A minibinder against a nucleoside triphosphate hydrolase

The surface covered by the binder, on a nucleoside triphosphate hydrolase from Pseudomonadota, was built around a helix displaying a tryptophan and a histidine. Neighboring helices, loops and a strand added exposed backbone, a few leucines, and polar and charged side chains. Every structure and every effect on binding described here was predicted by computation, and none was measured.

Target sequence: MLDLTDHVARAAAAIAARDDGARRLLIAIAGPPGAGKSTLSEALGAHLNARLNGAALVVPMDGFHFDNAILQERGLLARKGAPETFDADGFLALVRRLRDATGEVAIPVFDRGMDLSRASARLVAPAHRILLIEGNYLLLKRPVWQELRALFDLSLFVSPPIEVLEQRLIQRWLDHGLAPDAAAARARGNDLANAKVIIAESEGADMIIEA

Starting binder, 94 residues: MSEISDEELRERARAELARLAEDPGDAAAQERLEALGREALARGERAESPEQIERLKALIQEMMRVLGKHPESEYLYSLMNFYDSLSDIIEAAR

Here is the predicted structure of the unmutated complex.
């Protein structure tokens, strides 16, 4: 049974094995919602930055959510988080740009308090040699999404057992005040449907992290 | 002049919830409710006590409880984000 410290150590060792100190490394941290991707990416980033003079940066996919106005026009607002609710082409273009960039690249970040993406909200500088790209659909075998895998130097897939995910998702809705039957319906509906797609259709991870 | 009281905010939210109980698909009522949730967050950002923030969170929870019953609700994730932002404010103050 591995804990967060062990997962970070394993991931860091795999990155070190690929790191020649010069070229930029793109590291995918994929997995379903509720799996612990953000926790792992933050801990791994901190670990690397302490040892590599700040060379790591987290690049979240969440900044590529379509705006709520677009989702509403498409009838997709209730499905927010599903693969079709992200600007996959825009994200693919960004990842391609980041691989080869010699200058600064601004990226969007999802602002939870404003419930929207803020354009140009984080800077990826040339000194950021290790990009920890974190998102649900990074390894998804669907058009557009599937082109991302070739861009990654190392890919991690974070997934607890599906039963653990289900309970985490239900608990999240309970914590927000939904009654037990409504919480279960919401979790088993959109959230778990998205998780099942990610688990069934994601392929080619170099490492599996059971968090 | 001054912004409405927290009690008036609550009263307006409950009026929209009553409209949505009669017609869950009322897009204008859903949008007004989301705006009231966003106002609750803004007040929490200015709040002078954790007790005020907890009351604002409770209001958003009431919105989420009612909207959560209806599969056609469009703003549930927005309200969740507002609630979580209020929780972050309380946690940062500890």

The binder made most of its contacts through its fourth helix, with help from the second and third helices and the loop between the third and fourth. Each mutant was made from the best design so far, the parent, and compared with it.

The first swap was Met64 to Ile, in the binder's third helix, where the methionine lay against target Trp173 and His176. The mutant was predicted to bind worse. Isoleucine kept only the His176 contact, and binder Tyr77 lost its hydrogen bond to target Asn190. Branching close to the backbone may have fitted poorly at this helical position.

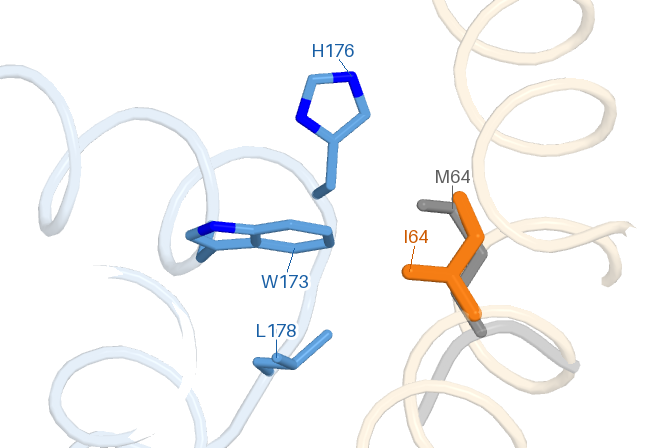
Binder Met64 to Ile beside target Trp173, His176 and Leu178, with the old side chain gray, the new one orange and target residues blue. Dashes in these pictures mark polar contacts in a single prediction; the description keeps to bonds found in a majority of the models.

Binder Tyr77 to Lys replaced a fourth-helix residue that rested on target Trp173 and hydrogen-bonded to Asn190 and Asp191. This was computed to be unfavorable. The lysine only grazed target Lys80, Trp173 and Arg186, and the backbone of binder His70 lost its bond to Arg186. A flexible cation was probably a poor substitute for a ring and hydroxyl, particularly near basic target residues.

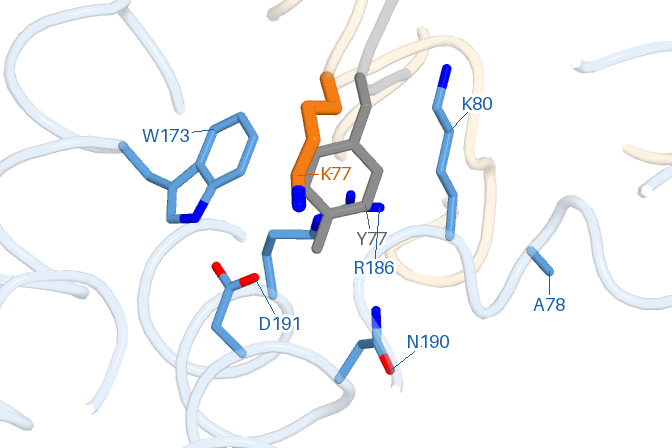
Binder Tyr77 to Lys among target Lys80, Trp173, Arg186, Asn190 and Asp191.

One turn along, binder Met80 touched target Arg172, Trp173 and His176. Swapping Met80 to Gln gave a mutant that scored below the parent. Glutamine stayed against both rings and hydrogen-bonded to Arg172, but binder Met64 came away from Trp173. The new bond may not have repaid the cost of placing a polar amide among those rings.

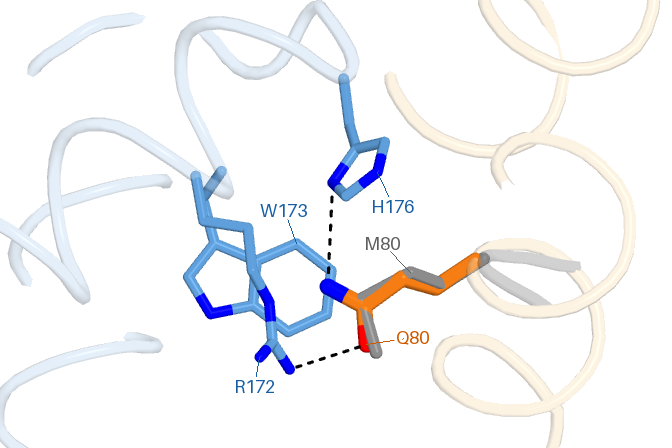
Binder Met80 to Gln with target Arg172, Trp173 and His176.

Next came binder Asp84 to Thr, at a fourth-helix position that hydrogen-bonded to target His176. The swap was predicted to be strongly deleterious. The binder could no longer be placed reliably, so there were no new contacts to interpret, though loss of the carboxylate's bond to the histidine was a plausible cause.

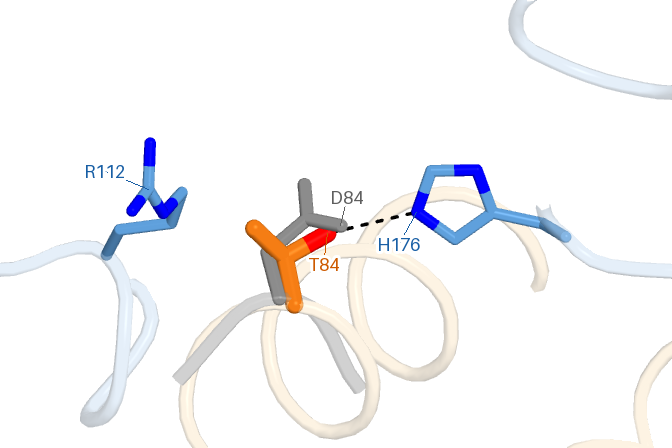
Binder Asp84 to Thr with target Arg112 and His176.

In the binder's loop, Pro71 to Trp put a large ring where proline had only brushed target Arg186. The mutant was predicted to bind worse. Tryptophan reached target Ala185 and bonded through its backbone to Arg186, while binder Met64 picked up target Leu178. However, the hydrogen bonds from binder Tyr75 to target Gln72 and from binder Tyr77 to target Asn190 disappeared, suggesting that the swap disturbed the segment just downstream.

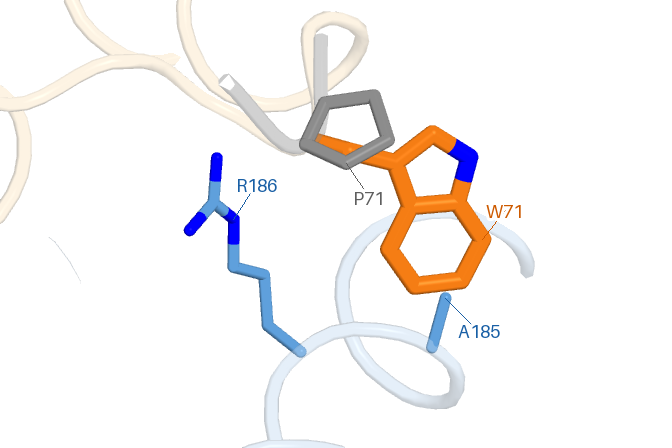
Binder Pro71 to Trp with target Ala185 and Arg186.

The neighboring swap, binder His70 to Tyr, involved a loop residue whose backbone hydrogen-bonded to target Arg186. It was computed to be favorable, and this mutant replaced the starting design as the parent. Tyrosine made the same backbone bond, so the contacts did not explain the gain.

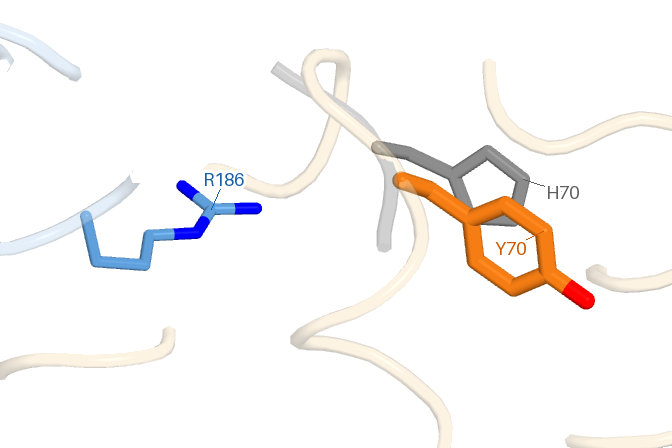
Binder His70 to Tyr with target Arg186.

Binder Ser73 to Ala removed a hydroxyl from a loop residue in marginal contact with target Arg186. The mutant scored above the parent, and Ala73 was carried forward with Tyr70. Alanine only skimmed target Ala78 and Arg186, so any benefit may have come from the loop's own conformation.

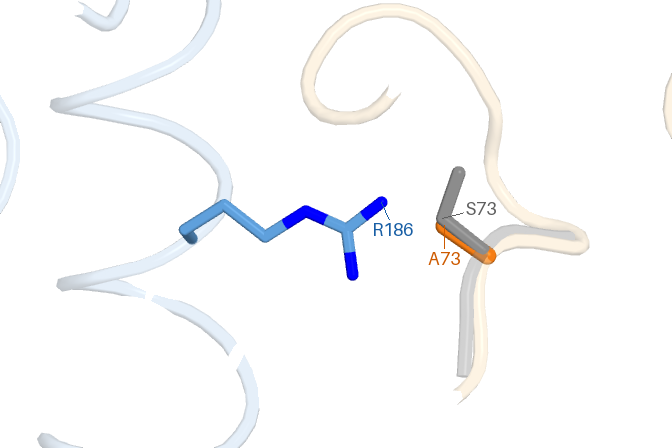
Binder Ser73 to Ala with target Arg186.

In this parent, binder Asp84 leaned on target Arg112 as well as bonding to His176. Changing Asp84 to Tyr was computed to be highly unfavorable. As with threonine, no dependable binding arrangement emerged. That both a small and a large hydroxyl-bearing residue fared so badly pointed to a need for the aspartate's charge or geometry.

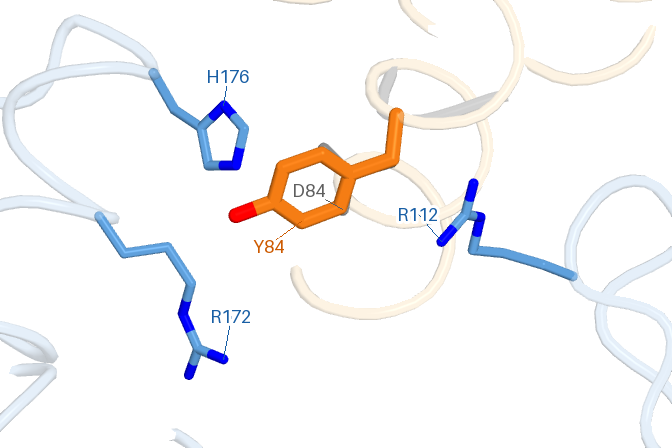
Binder Asp84 to Tyr with target Arg112, Arg172 and His176.

Binder Met64 to Leu revisited a methionine that now touched target Leu178 along with Trp173 and His176. The swap was predicted to be neutral and was not kept. Leucine contacted only His176, and binder Gln61 lost its hydrogen bond to the backbone of target Asp175. Since leucine gave up Trp173 without an evident penalty, isoleucine's earlier result perhaps owed more to its shape or weaker helix preference than to that missing contact.

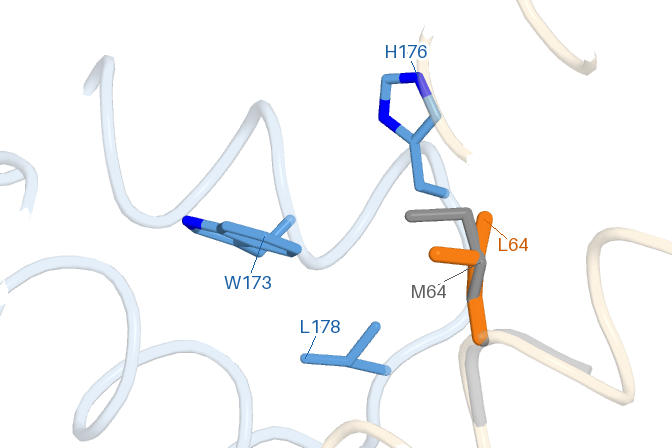
Binder Met64 to Leu with target Trp173, His176 and Leu178.

A double mutant combined binder Arg65 to Glu and Met80 to Leu. The arginine, in the third helix, had lightly touched target Gly177 and Leu178, and the methionine had spanned target Arg172, Trp173 and His176. The pair scored far below the parent. Glu65 settled against Gly177, while Leu80 lost Arg172. Binder Met64 also left Trp173 and Leu178, and binder Gln61 lost its bond to target Asp175. Packing around the target helix seemed to have loosened, but neither swap could be blamed alone.

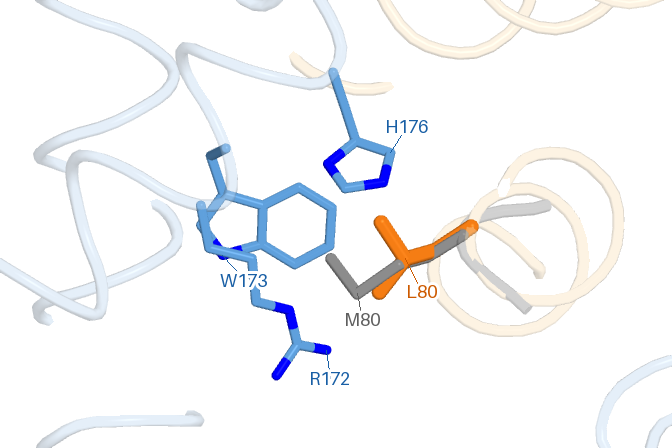
Binder Met80 to Leu with target Arg172, Trp173 and His176.

Binder Glu31 to Phe was then paired with Asp84 to His. The glutamate, in the second helix, had hydrogen-bonded to target Gln72, and the aspartate had engaged target Arg112 and His176. This mutant was predicted to bind much worse, and its position on the target was uncertain. The result matched the other replacements of Asp84, although Phe31 might also have contributed.

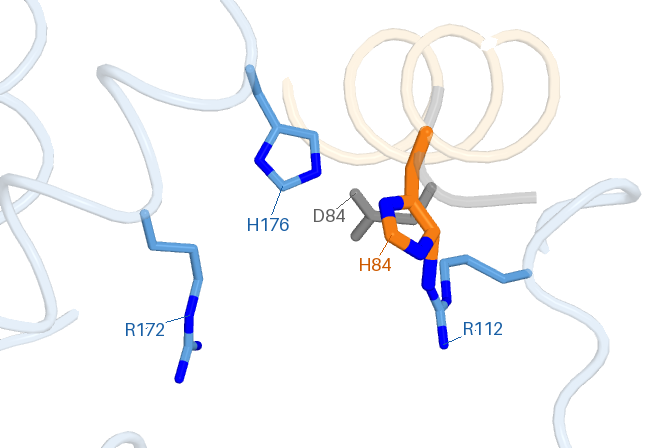
Binder Asp84 to His with target Arg112, Arg172 and His176.

Binder Met64 to Leu returned alongside Ser85 to Asp. The methionine had lain against target Trp173, His176 and Leu178, and the serine, in the fourth helix, had hydrogen-bonded to the backbone of target Gly113. Together the swaps were predicted to be strongly deleterious. Leu64 again kept only His176. Asp85 retained a bond to Gly113 and formed a salt bridge with target Arg112, and binder Phe82 gained contact with Gly113. Because Leu64 alone had been neutral, Asp85 or the combination was implicated despite the added contacts. Possibly another carboxylate near binder Asp84 and Asp88 crowded too much charge together.

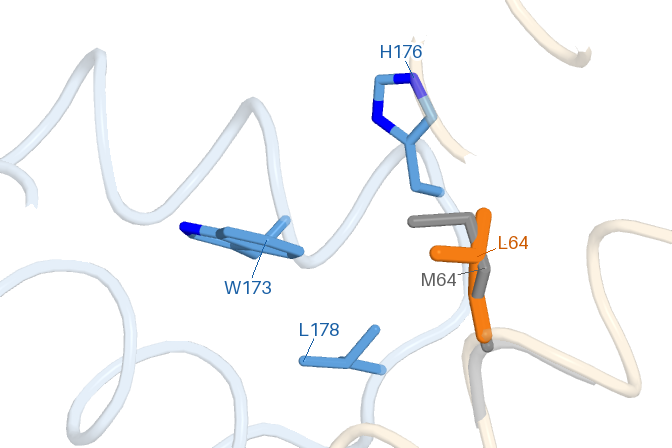
Binder Met64 to Leu in the double mutant, with target Trp173, His176 and Leu178.

Another pair was binder Leu41 to Val and Gln61 to Arg. The leucine, in the second helix, had rested on target Gly113. The glutamine, in the third, had bonded to the backbone of target Asp175 and touched His176 and Gly177. The mutant was predicted to bind better and became the parent. Val41 still met Gly113, while Arg61 kept the glutamine's contacts and added a bond to the backbone of target Leu174. Elsewhere, binder Tyr77 reached target Lys80, binder Phe82 reached Gly113, and binder Ser85 traded its Gly113 bond for contact with target Arg112. Arginine plausibly suited the exposed carbonyls at the end of the target helix, but neither swap was tested separately.

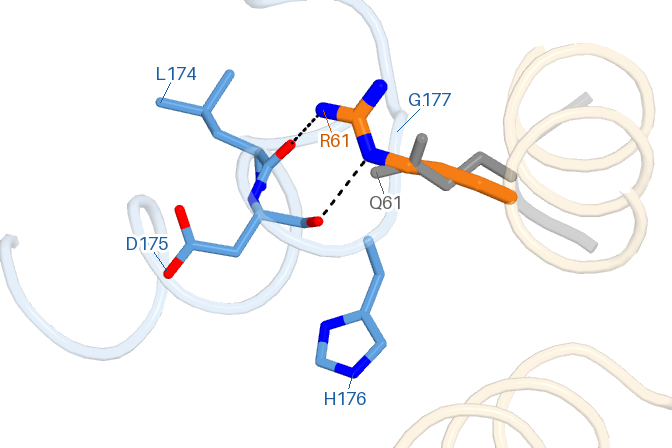
Binder Gln61 to Arg with target Leu174, Asp175, His176 and Gly177.

Binder Tyr83 to His changed a fourth-helix ring lying against target His176. The mutant scored about level with the parent, which was retained. Histidine preserved the contact, suggesting that a smaller ring could serve. Binder Arg61 lost its bonds to target Leu174 and Asp175, a reason for caution in crediting those bonds with the previous gain.

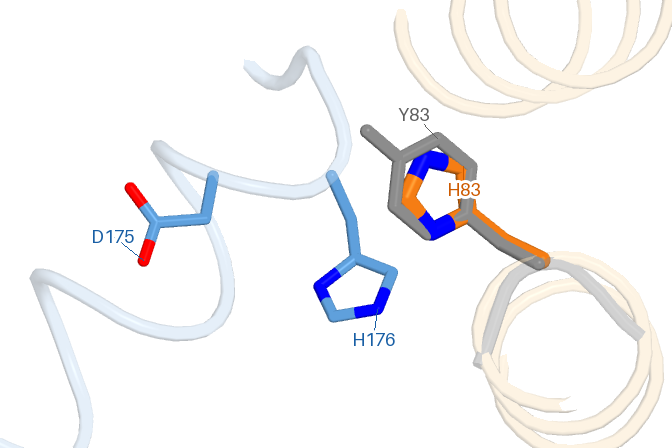
Binder Tyr83 to His with target Asp175 and His176.

Binder Leu76 to Gln altered the start of the fourth helix, where leucine sat against target Trp173 and Arg186. The swap was computed to be unfavorable. Glutamine touched the same residues and binder Tyr77 gained packing against target Asp191, but binder Arg61 lost its bond to target Leu174. As at position 80, an amide seemed less suited to the tryptophan than a nonpolar side chain.

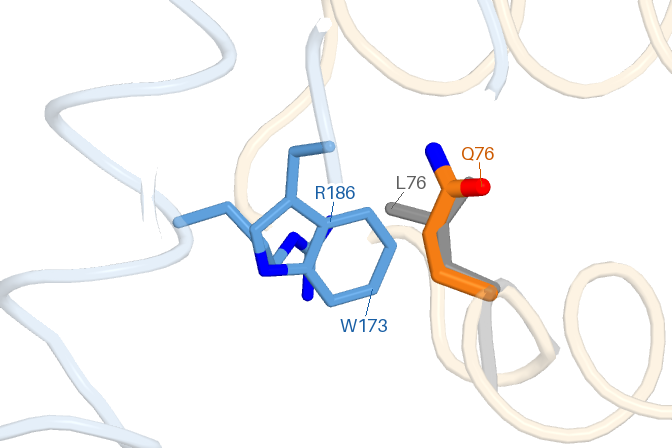
Binder Leu76 to Gln with target Trp173 and Arg186.

The best design carried Leu41 to Val, Gln61 to Arg, His70 to Tyr and Ser73 to Ala. It was predicted to bind far better than the starting design, with a confidently modelled interface.

Final binder: MSEISDEELRERARAELARLAEDPGDAAAQERLEALGREAVARGERAESPEQIERLKALIREMMRVLGKYPEAEYLYSLMNFYDSLSDIIEAAR

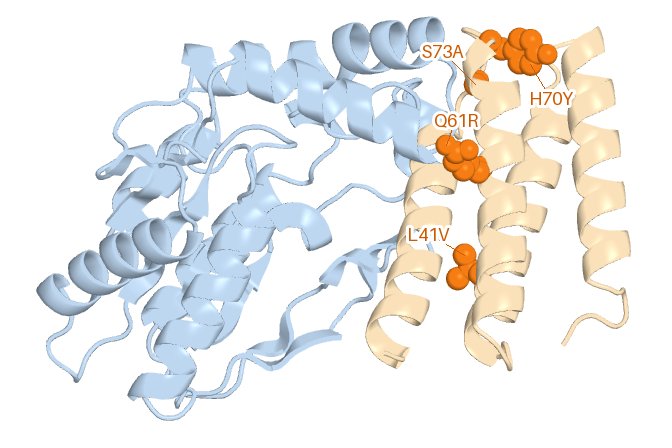
The final complex, with the target pale blue, the binder pale orange and side chains that differ from the start as orange spheres.

Overall, the predictions favored a binder that surrounded target Trp173 and His176 with nonpolar side chains: leucine at binder position 76, methionine at 80, and methionine or leucine at 64, with either tyrosine or histidine at 83. They favored binder Tyr77 for joining ring packing to hydrogen bonds with target Asn190 and Asp191, and especially binder Asp84 facing target His176 and Arg112. Around that core they preferred binder Tyr70, Ala73, and Arg61 together with Val41. Binder Ser78 and Asn81 bonded to target Asp115, and binder Asp88 paired with Arg112, but these were never varied. The predictions argued against replacing Asp84, and against glutamine at binder position 76 or 80, lysine at 77, isoleucine at 64, tryptophan at 71, and the pairs Glu65 with Leu80 and Leu64 with Asp85, even where a new hydrogen bond or salt bridge appeared.